Researcher: The target is a bacterial Trm112 family protein: MISKDLLDILCCPETKADLVLEGDSLISTDKATRRKYRIENDIPIMLIEESLQLTEDEWKQIMLKHGKPTE

The starting minibinder is: DEEEEEEEEDDDDNAAAIEAKIEKLFDRMVAEFEDPEAIDEYVQIVKGKIAKKLLRENKYKSPEELLARIEKILKKLKKVFYRKAELQQKK

Predicted starting complex, target first:
């Protein structure tokens, strides 16, 4: 499990936006890019080219769950 | 070995001392990388975030507890940065 200290210091490598932990992934709080970065063996993979892009609906659901702005 | 210069500033506050320790330990961790391309802009951004977080949360009862927390964070960061560098070289 990724620690809160690590979660607090990592950011989106594309936009520097904050991240939220959802399941086994870190989700960018940036609405325009909506990046999802997977965690493998407790190691976040902080590479844009290894990331996925969520749909707006998926992203908004996650933001609401974590008390983050959806816009 | 360039340890932090302990008397650099007479009016040295806790913030400056914490930043110097973070910088020294972070740079040591980075020096363990053989590939300079593993060191990019993101690594430096994360270094700044560690300093901000620990300065804001500076409620430690002793220097030893602070150092242990910094080292624990950096150990985990080393794994993140190493894996990032590995995957970038894989192309």
């Amino acid at each position: 499990m990724i620690s809160k200290d690590l979660l607090d210091i990592l950011c989106c490598p594309e936009t520097k936006a904050d991240l939220v932990l959802e399941g086994d992934s870190l989700i960018s709080t940036d609405k325009a890019t909506r990046r999802k970065y997977r965690i493998e063996n407790d190691i976040p993979i902080m590479l844009i080219e290894e990331s996925l892009q969520l749909t707006e609906d998926e992203w908004k659901q996650i933001m609401l769950k974590h008390g983050k702005p959806t816009e | 070995d360039e340890e932090e210069e302990e008397e650099e500033e007479d009016d040295d506050d806790n913030a400056a001392a914490i930043e110097a320790k973070i910088e020294k330990l972070f740079d040591r961790m980075v020096a363990e990388f053989e590939d300079p391309e593993a060191i990019d802009e993101y690594v430096q951004i994360v270094k700044g975030k560690i300093a901000k977080k620990l300065l804001r949360e500076n409620k430690y009862k002793s220097p030893e507890e602070l150092l242990a927390r910094i080292e624990k964070i950096l150990k985990k960061l080393k794994k993140v940065f190493y894996r990032k560098a590995e995957l970038q070289q894989k192309k």

Modeller: All structures and binding effects here are computed predictions, not experimental findings.

Researcher: What does Y42L/K49Y/I50V do to the binder?

Modeller: It is predicted to be severely damaging. In the binder's second helix, Y42 lies against target C11, P13 and M46, K49 against I9 and C11, and I50 against I9. The variant has no reliable placement, so blame is hard to assign. The start remains the baseline.

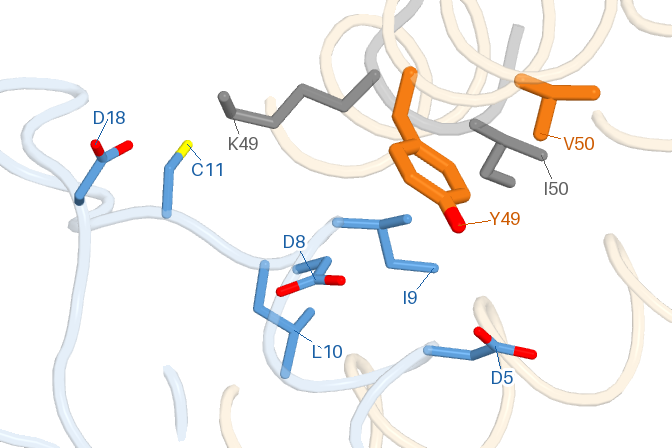
K49Y/I50V overlaid on the baseline pose near target I9 and C11, with old side chains gray, new ones orange and target residues blue. Here and below, any dashes link polar atoms that lie close in one sampled model; the discussion ignores those that don't recur across predictions.

Researcher: And E41K/K49E/E57R?

Modeller: Predicted binding diminishes sharply, and the pose shifts. Binder R57 pairs with target D8, replacing a like-charge encounter, and K41 pairs with the target's E49. But the binder's own E49 trades target I9 for K16, and binder K53 loses target D5. New salt bridges alone seem insufficient.

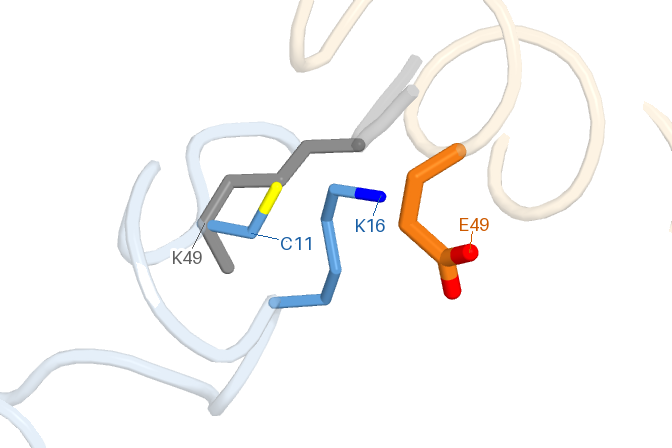
K49E beside target C11 and K16, with the old binder overlaid on the new pose.

Researcher: How does E41Q/K49E/K76Y/L77Q fare?

Modeller: The prediction is heavily damaging, with no dependable pose. In the third helix, binder K76 hydrogen-bonds to target S3 and L77 covers L6 and I9. Polar glutamine may suit that greasy patch poorly, though no mutation is isolated.

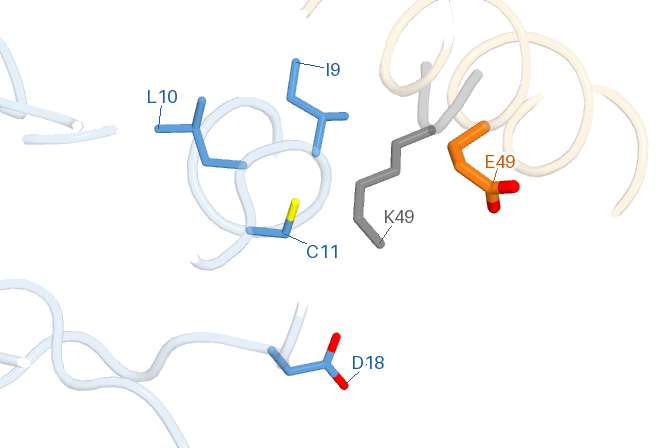
K49E overlaid on the baseline pose near target I9, C11 and D18.

Researcher: What about E57K/V80D/R83L/K84H?

Modeller: This is predicted to diminish binding greatly, and docking becomes uncertain. Binder V80 rests on target P44, R83 pairs with E40, and K84 touches L47. Burying aspartate and removing a salt bridge could outweigh any charge relief at binder position 57.

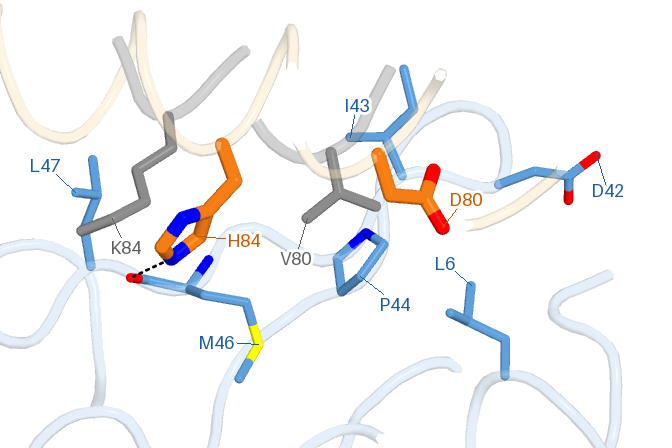
V80D/K84H near target P44, M46 and L47.

Researcher: The next step is K53N/K76H/L77K/K79I.

Modeller: It is predicted to be very damaging, leaving no trustworthy pose. Binder K53 bridges target D5 and D8, which short, neutral asparagine probably cannot match. L77K also puts charge where leucine meets target L6 and I9.

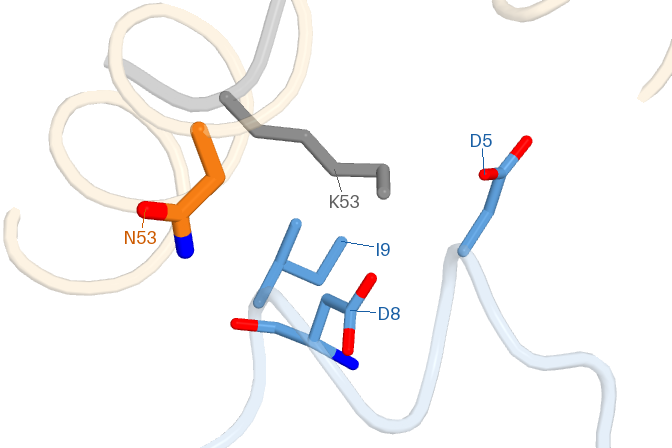
K53N overlaid on the baseline pose near target D5, D8 and I9.

Researcher: What happens with K76A/V80I/R83P/K84P?

Modeller: Binding is predicted to diminish steeply. Binder I80 reaches target L10 and M46 as well as P44, but A76 loses the hydrogen bond to S3, P83 loses E40, and P84 moves from L47 to I43. Prolines lack the backbone hydrogen that helices rely on, so they may distort the third helix.

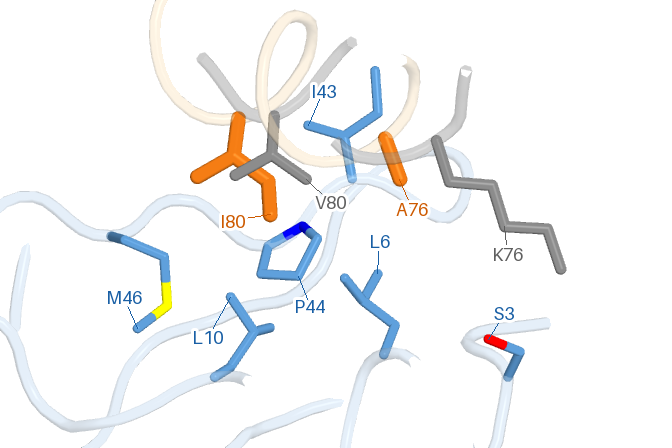
K76A/V80I near target S3, L6, L10 and P44.

Researcher: And I73V/L77K/L87Q?

Modeller: The set is predicted to be highly damaging, with no settled pose. Binder I73 touches target D5, L77 covers L6 and I9, and L87 covers I45 and L47. Shrinking the first and making the others polar plausibly erodes packing along the third helix.

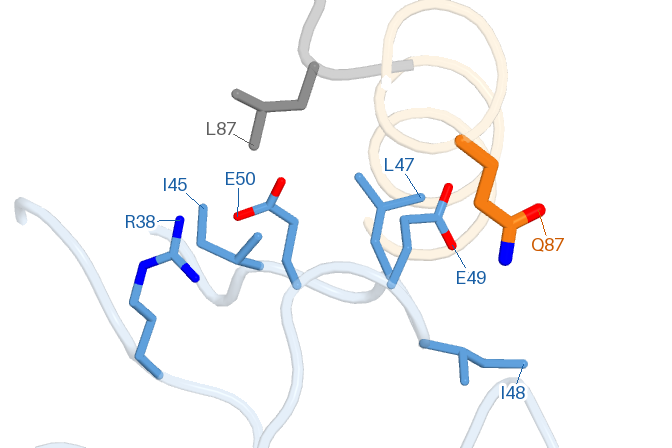
L87Q overlaid on the baseline pose near target I45 and L47.

Researcher: What does I45D/K49R/I73L/K91Q give?

Modeller: It is predicted to boost binding and becomes the baseline. Binder D45 adds a salt bridge to target K16, which isoleucine only leaned against. R49 keeps lysine's packing, pairs with target D18, and hydrogen-bonds to the backbone of D8, I9 and L10, a role suited to arginine's broad, donor-rich tip. Binder L73 extends beyond target D5 to L6 and I9, while Q91 stays off the interface. The credit cannot be divided.

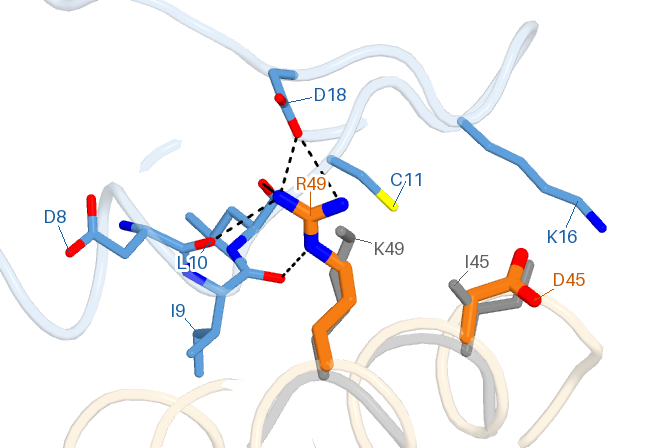
I45D/K49R near target D8, I9, L10, K16 and D18.

Researcher: How about Y42F/I50M?

Modeller: The pair is predicted to be advantageous and carries forward. Binder F42 gives up tyrosine's hydrogen bond to the target C11 backbone but still sits against C11, P13 and M46, suggesting the hydroxyl is dispensable. M50 keeps target I9. Binder V46 and R49 gain packing on target L10, while L73 loses L6 and I9, so the contacts offer no clear explanation.

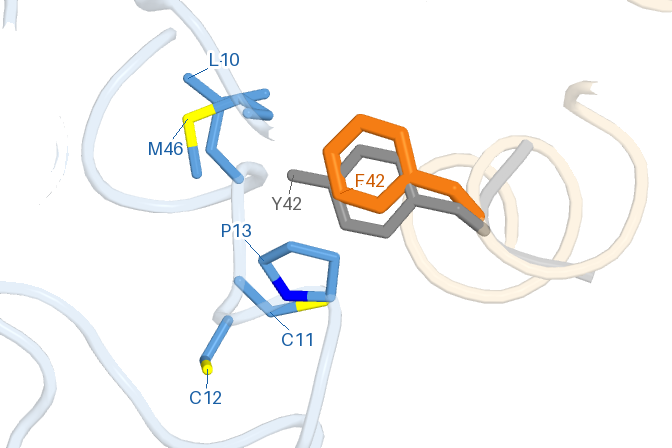
Y42F near target C11, P13 and M46.

Researcher: Next comes E41Q/M50S/V80I/L87F.

Modeller: A large predicted loss makes this damaging, and no convincing pose emerges. Serine may be too small to replace binder M50 against target I9, and phenylalanine may crowd L87's site by target I45 and L47. Each mutation's share is unknown.

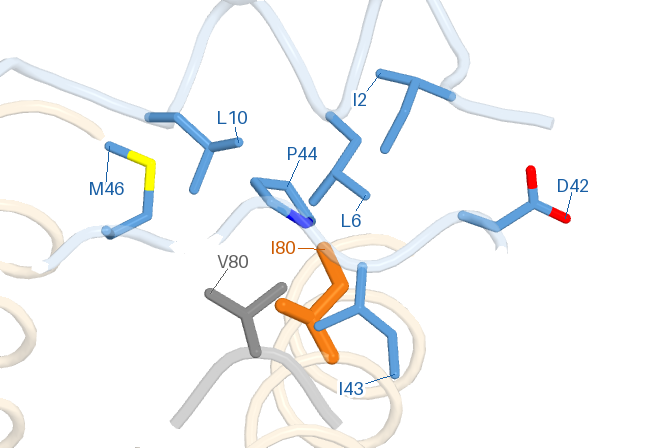
V80I near target L6, L10 and P44.

Researcher: And E57L/L73D/Q88T?

Modeller: This is predicted to diminish binding, though less drastically. Binder L57 ends the like-charge encounter with target D5 and D8, but D73 introduces another with D5, despite also touching I9. Binder T88 only grazes target L47, where glutamine packed. Repulsion and thinner packing may both contribute.

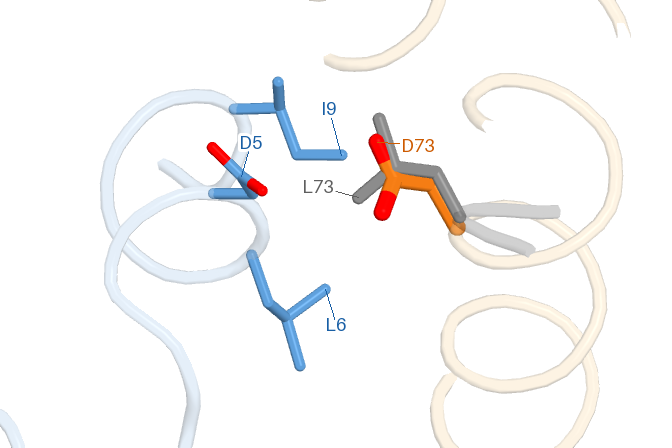
L73D near target D5, L6 and I9.

Researcher: What does R49L/K76W do?

Modeller: It is predicted to be profoundly damaging, with no reliable placement. Leucine cannot reproduce binder R49's hydrogen bonds to the target backbone or its salt bridge to D18. Tryptophan may also be too bulky where binder K76 touches target L6.

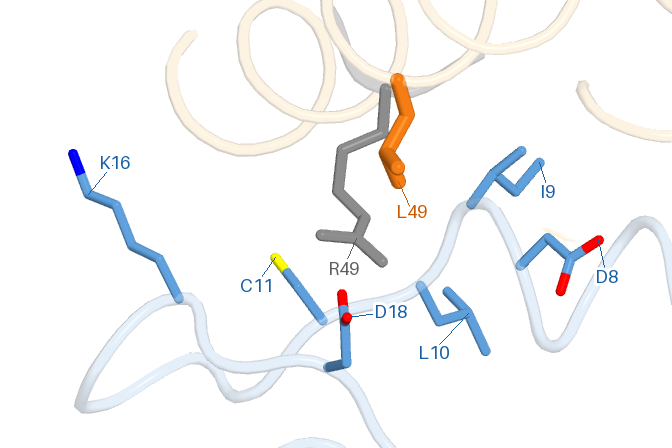
R49L overlaid on the baseline pose near target D8, I9, L10 and D18.

Researcher: What about R49I/R69T/V80M?

Modeller: Predicted binding diminishes greatly, and the pose is unresolved. Isoleucine also lacks binder R49's polar tip, while R69T removes a charge paired with target D5. Both are plausible costs, and methionine's fit at binder position 80, beside target P44, is unknown.

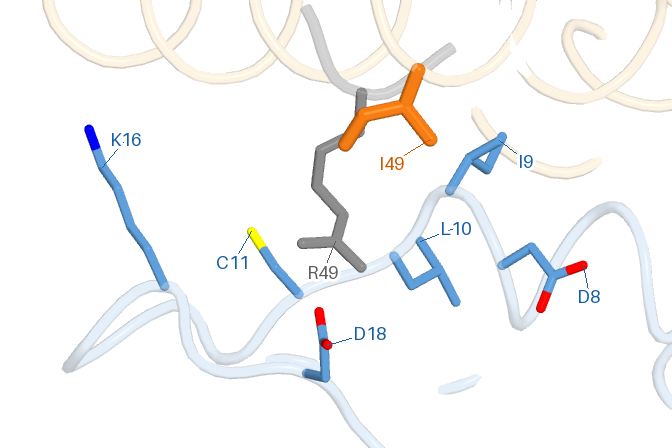
R49I near target D8, I9, L10 and D18.

Researcher: And F42N/R49L/R83Q?

Modeller: The combination is predicted to be extremely damaging and docks without confidence. It removes the binder's ring from target C11, P13 and M46, along with the arginines paired with target D18 and E40. Any of these losses could matter.

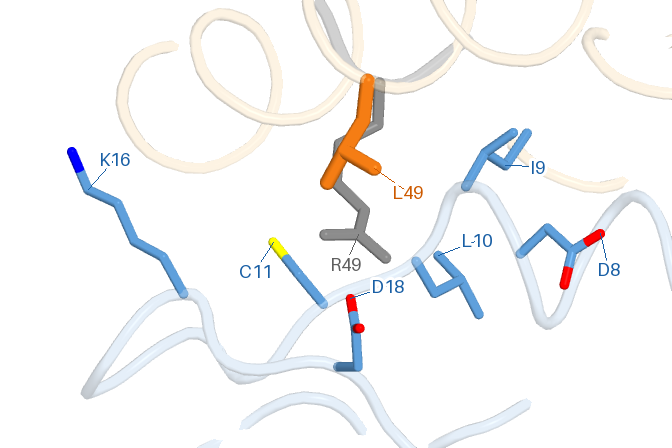
R49L overlaid on the baseline pose near target L10, C11 and D18.

Researcher: How does P63L/V80I/Q88E turn out?

Modeller: It is predicted to boost binding and becomes the baseline. Binder I80 touches target L6 and L10 in addition to valine's P44, and L73 regains L6 and I9. Binder E88 keeps target L47, and position 63 remains away from the target. Fuller hydrophobic packing is a plausible cause. However, V80I also appears in unsuccessful sets and is never tested alone.

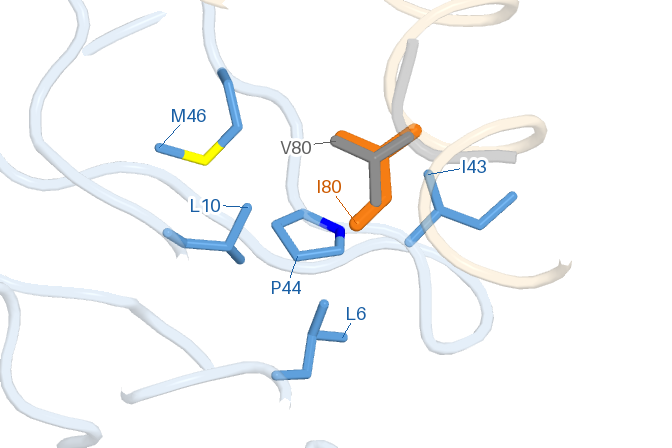
V80I near target L6, L10, I43 and P44.

Researcher: What follows from F42I/K53Q/L73V/Q91L?

Modeller: Binding is predicted to diminish drastically, with no dependable pose. The binder loses its ring beside target P13 and the lysine charge facing D5 and D8. Valine may also fall short of binder L73's reach to target L6 and I9.

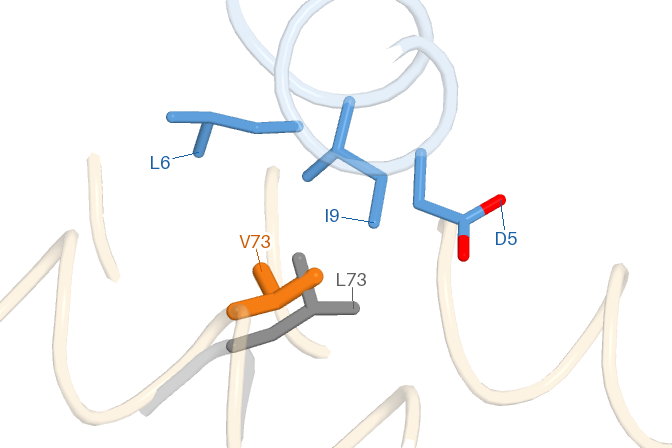
L73V near target D5, L6 and I9.

Researcher: And F42S/D45E/L77R/R83E?

Modeller: This is predicted to be severely damaging, again without a credible pose. D45E keeps the charge facing target K16, but F42S strips away the ring, L77R brings charge toward target L6 and I9, and R83E sets an acid against target E40. Those last changes seem the likelier culprits.

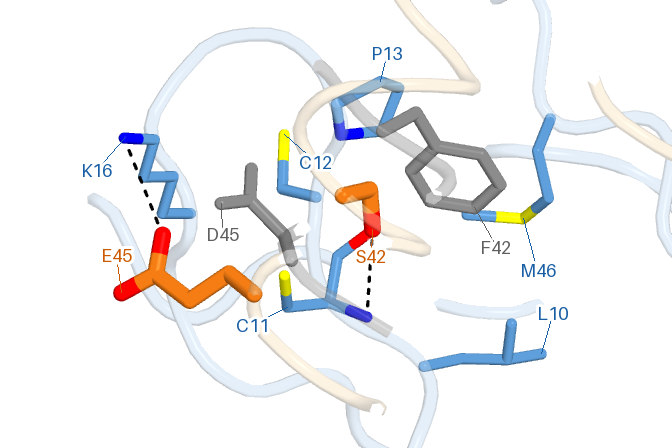
F42S/D45E near target C11, P13, K16 and M46.

Researcher: Which design is best overall?

Modeller: The one carrying Y42F/I45D/K49R/I50M/P63L/I73L/V80I/Q88E/K91Q. It has a confidently modelled interface and is predicted to bind far better than the start: DEEEEEEEEDDDDNAAAIEAKIEKLFDRMVAEFEDPEAIDEFVQDVKGRMAKKLLRENKYKSLEELLARIEKLLKKLKKIFYRKAELEQKQ

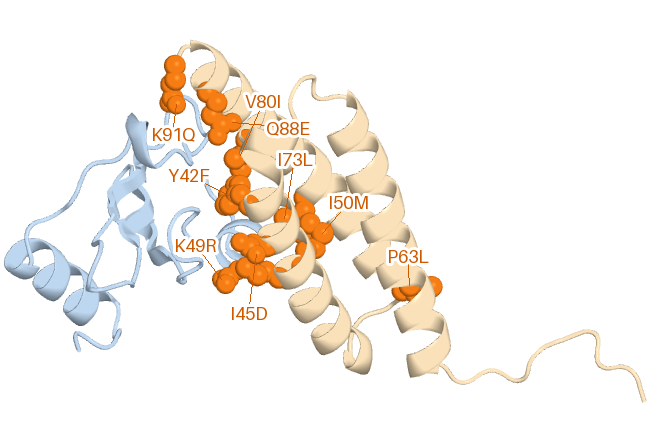
The final complex, with the target pale blue, the binder pale orange and side chains that differ from the start as orange spheres.

Researcher: What does this target want from a binder?

Modeller: The predictions favor two helices presenting hydrophobic side chains flanked by matching charges, although these preferences are inferred from grouped mutations. Binder V46, M50, L73, L77 and I80 cover the target's L6, I9, L10 and P44 patch. An aromatic ring at binder position 42 suits target C11, P13 and M46, while leucine at 87 suits target I45 and L47.

Among the charges, the predictions favor arginine at binder position 49, where it reaches both the target backbone and D18. Binder K53 and R69 complement target D5, with K53 also reaching D8. Binder R83 pairs with target E40, and the binder's acidic E41 and D45 pair with target K16.

The changes to avoid appear to be small or polar replacements at the hydrophobic positions, acidic or purely hydrophobic side chains at binder position 49, an added acid facing target D5 or E40, and prolines in the contacting stretch of the third helix.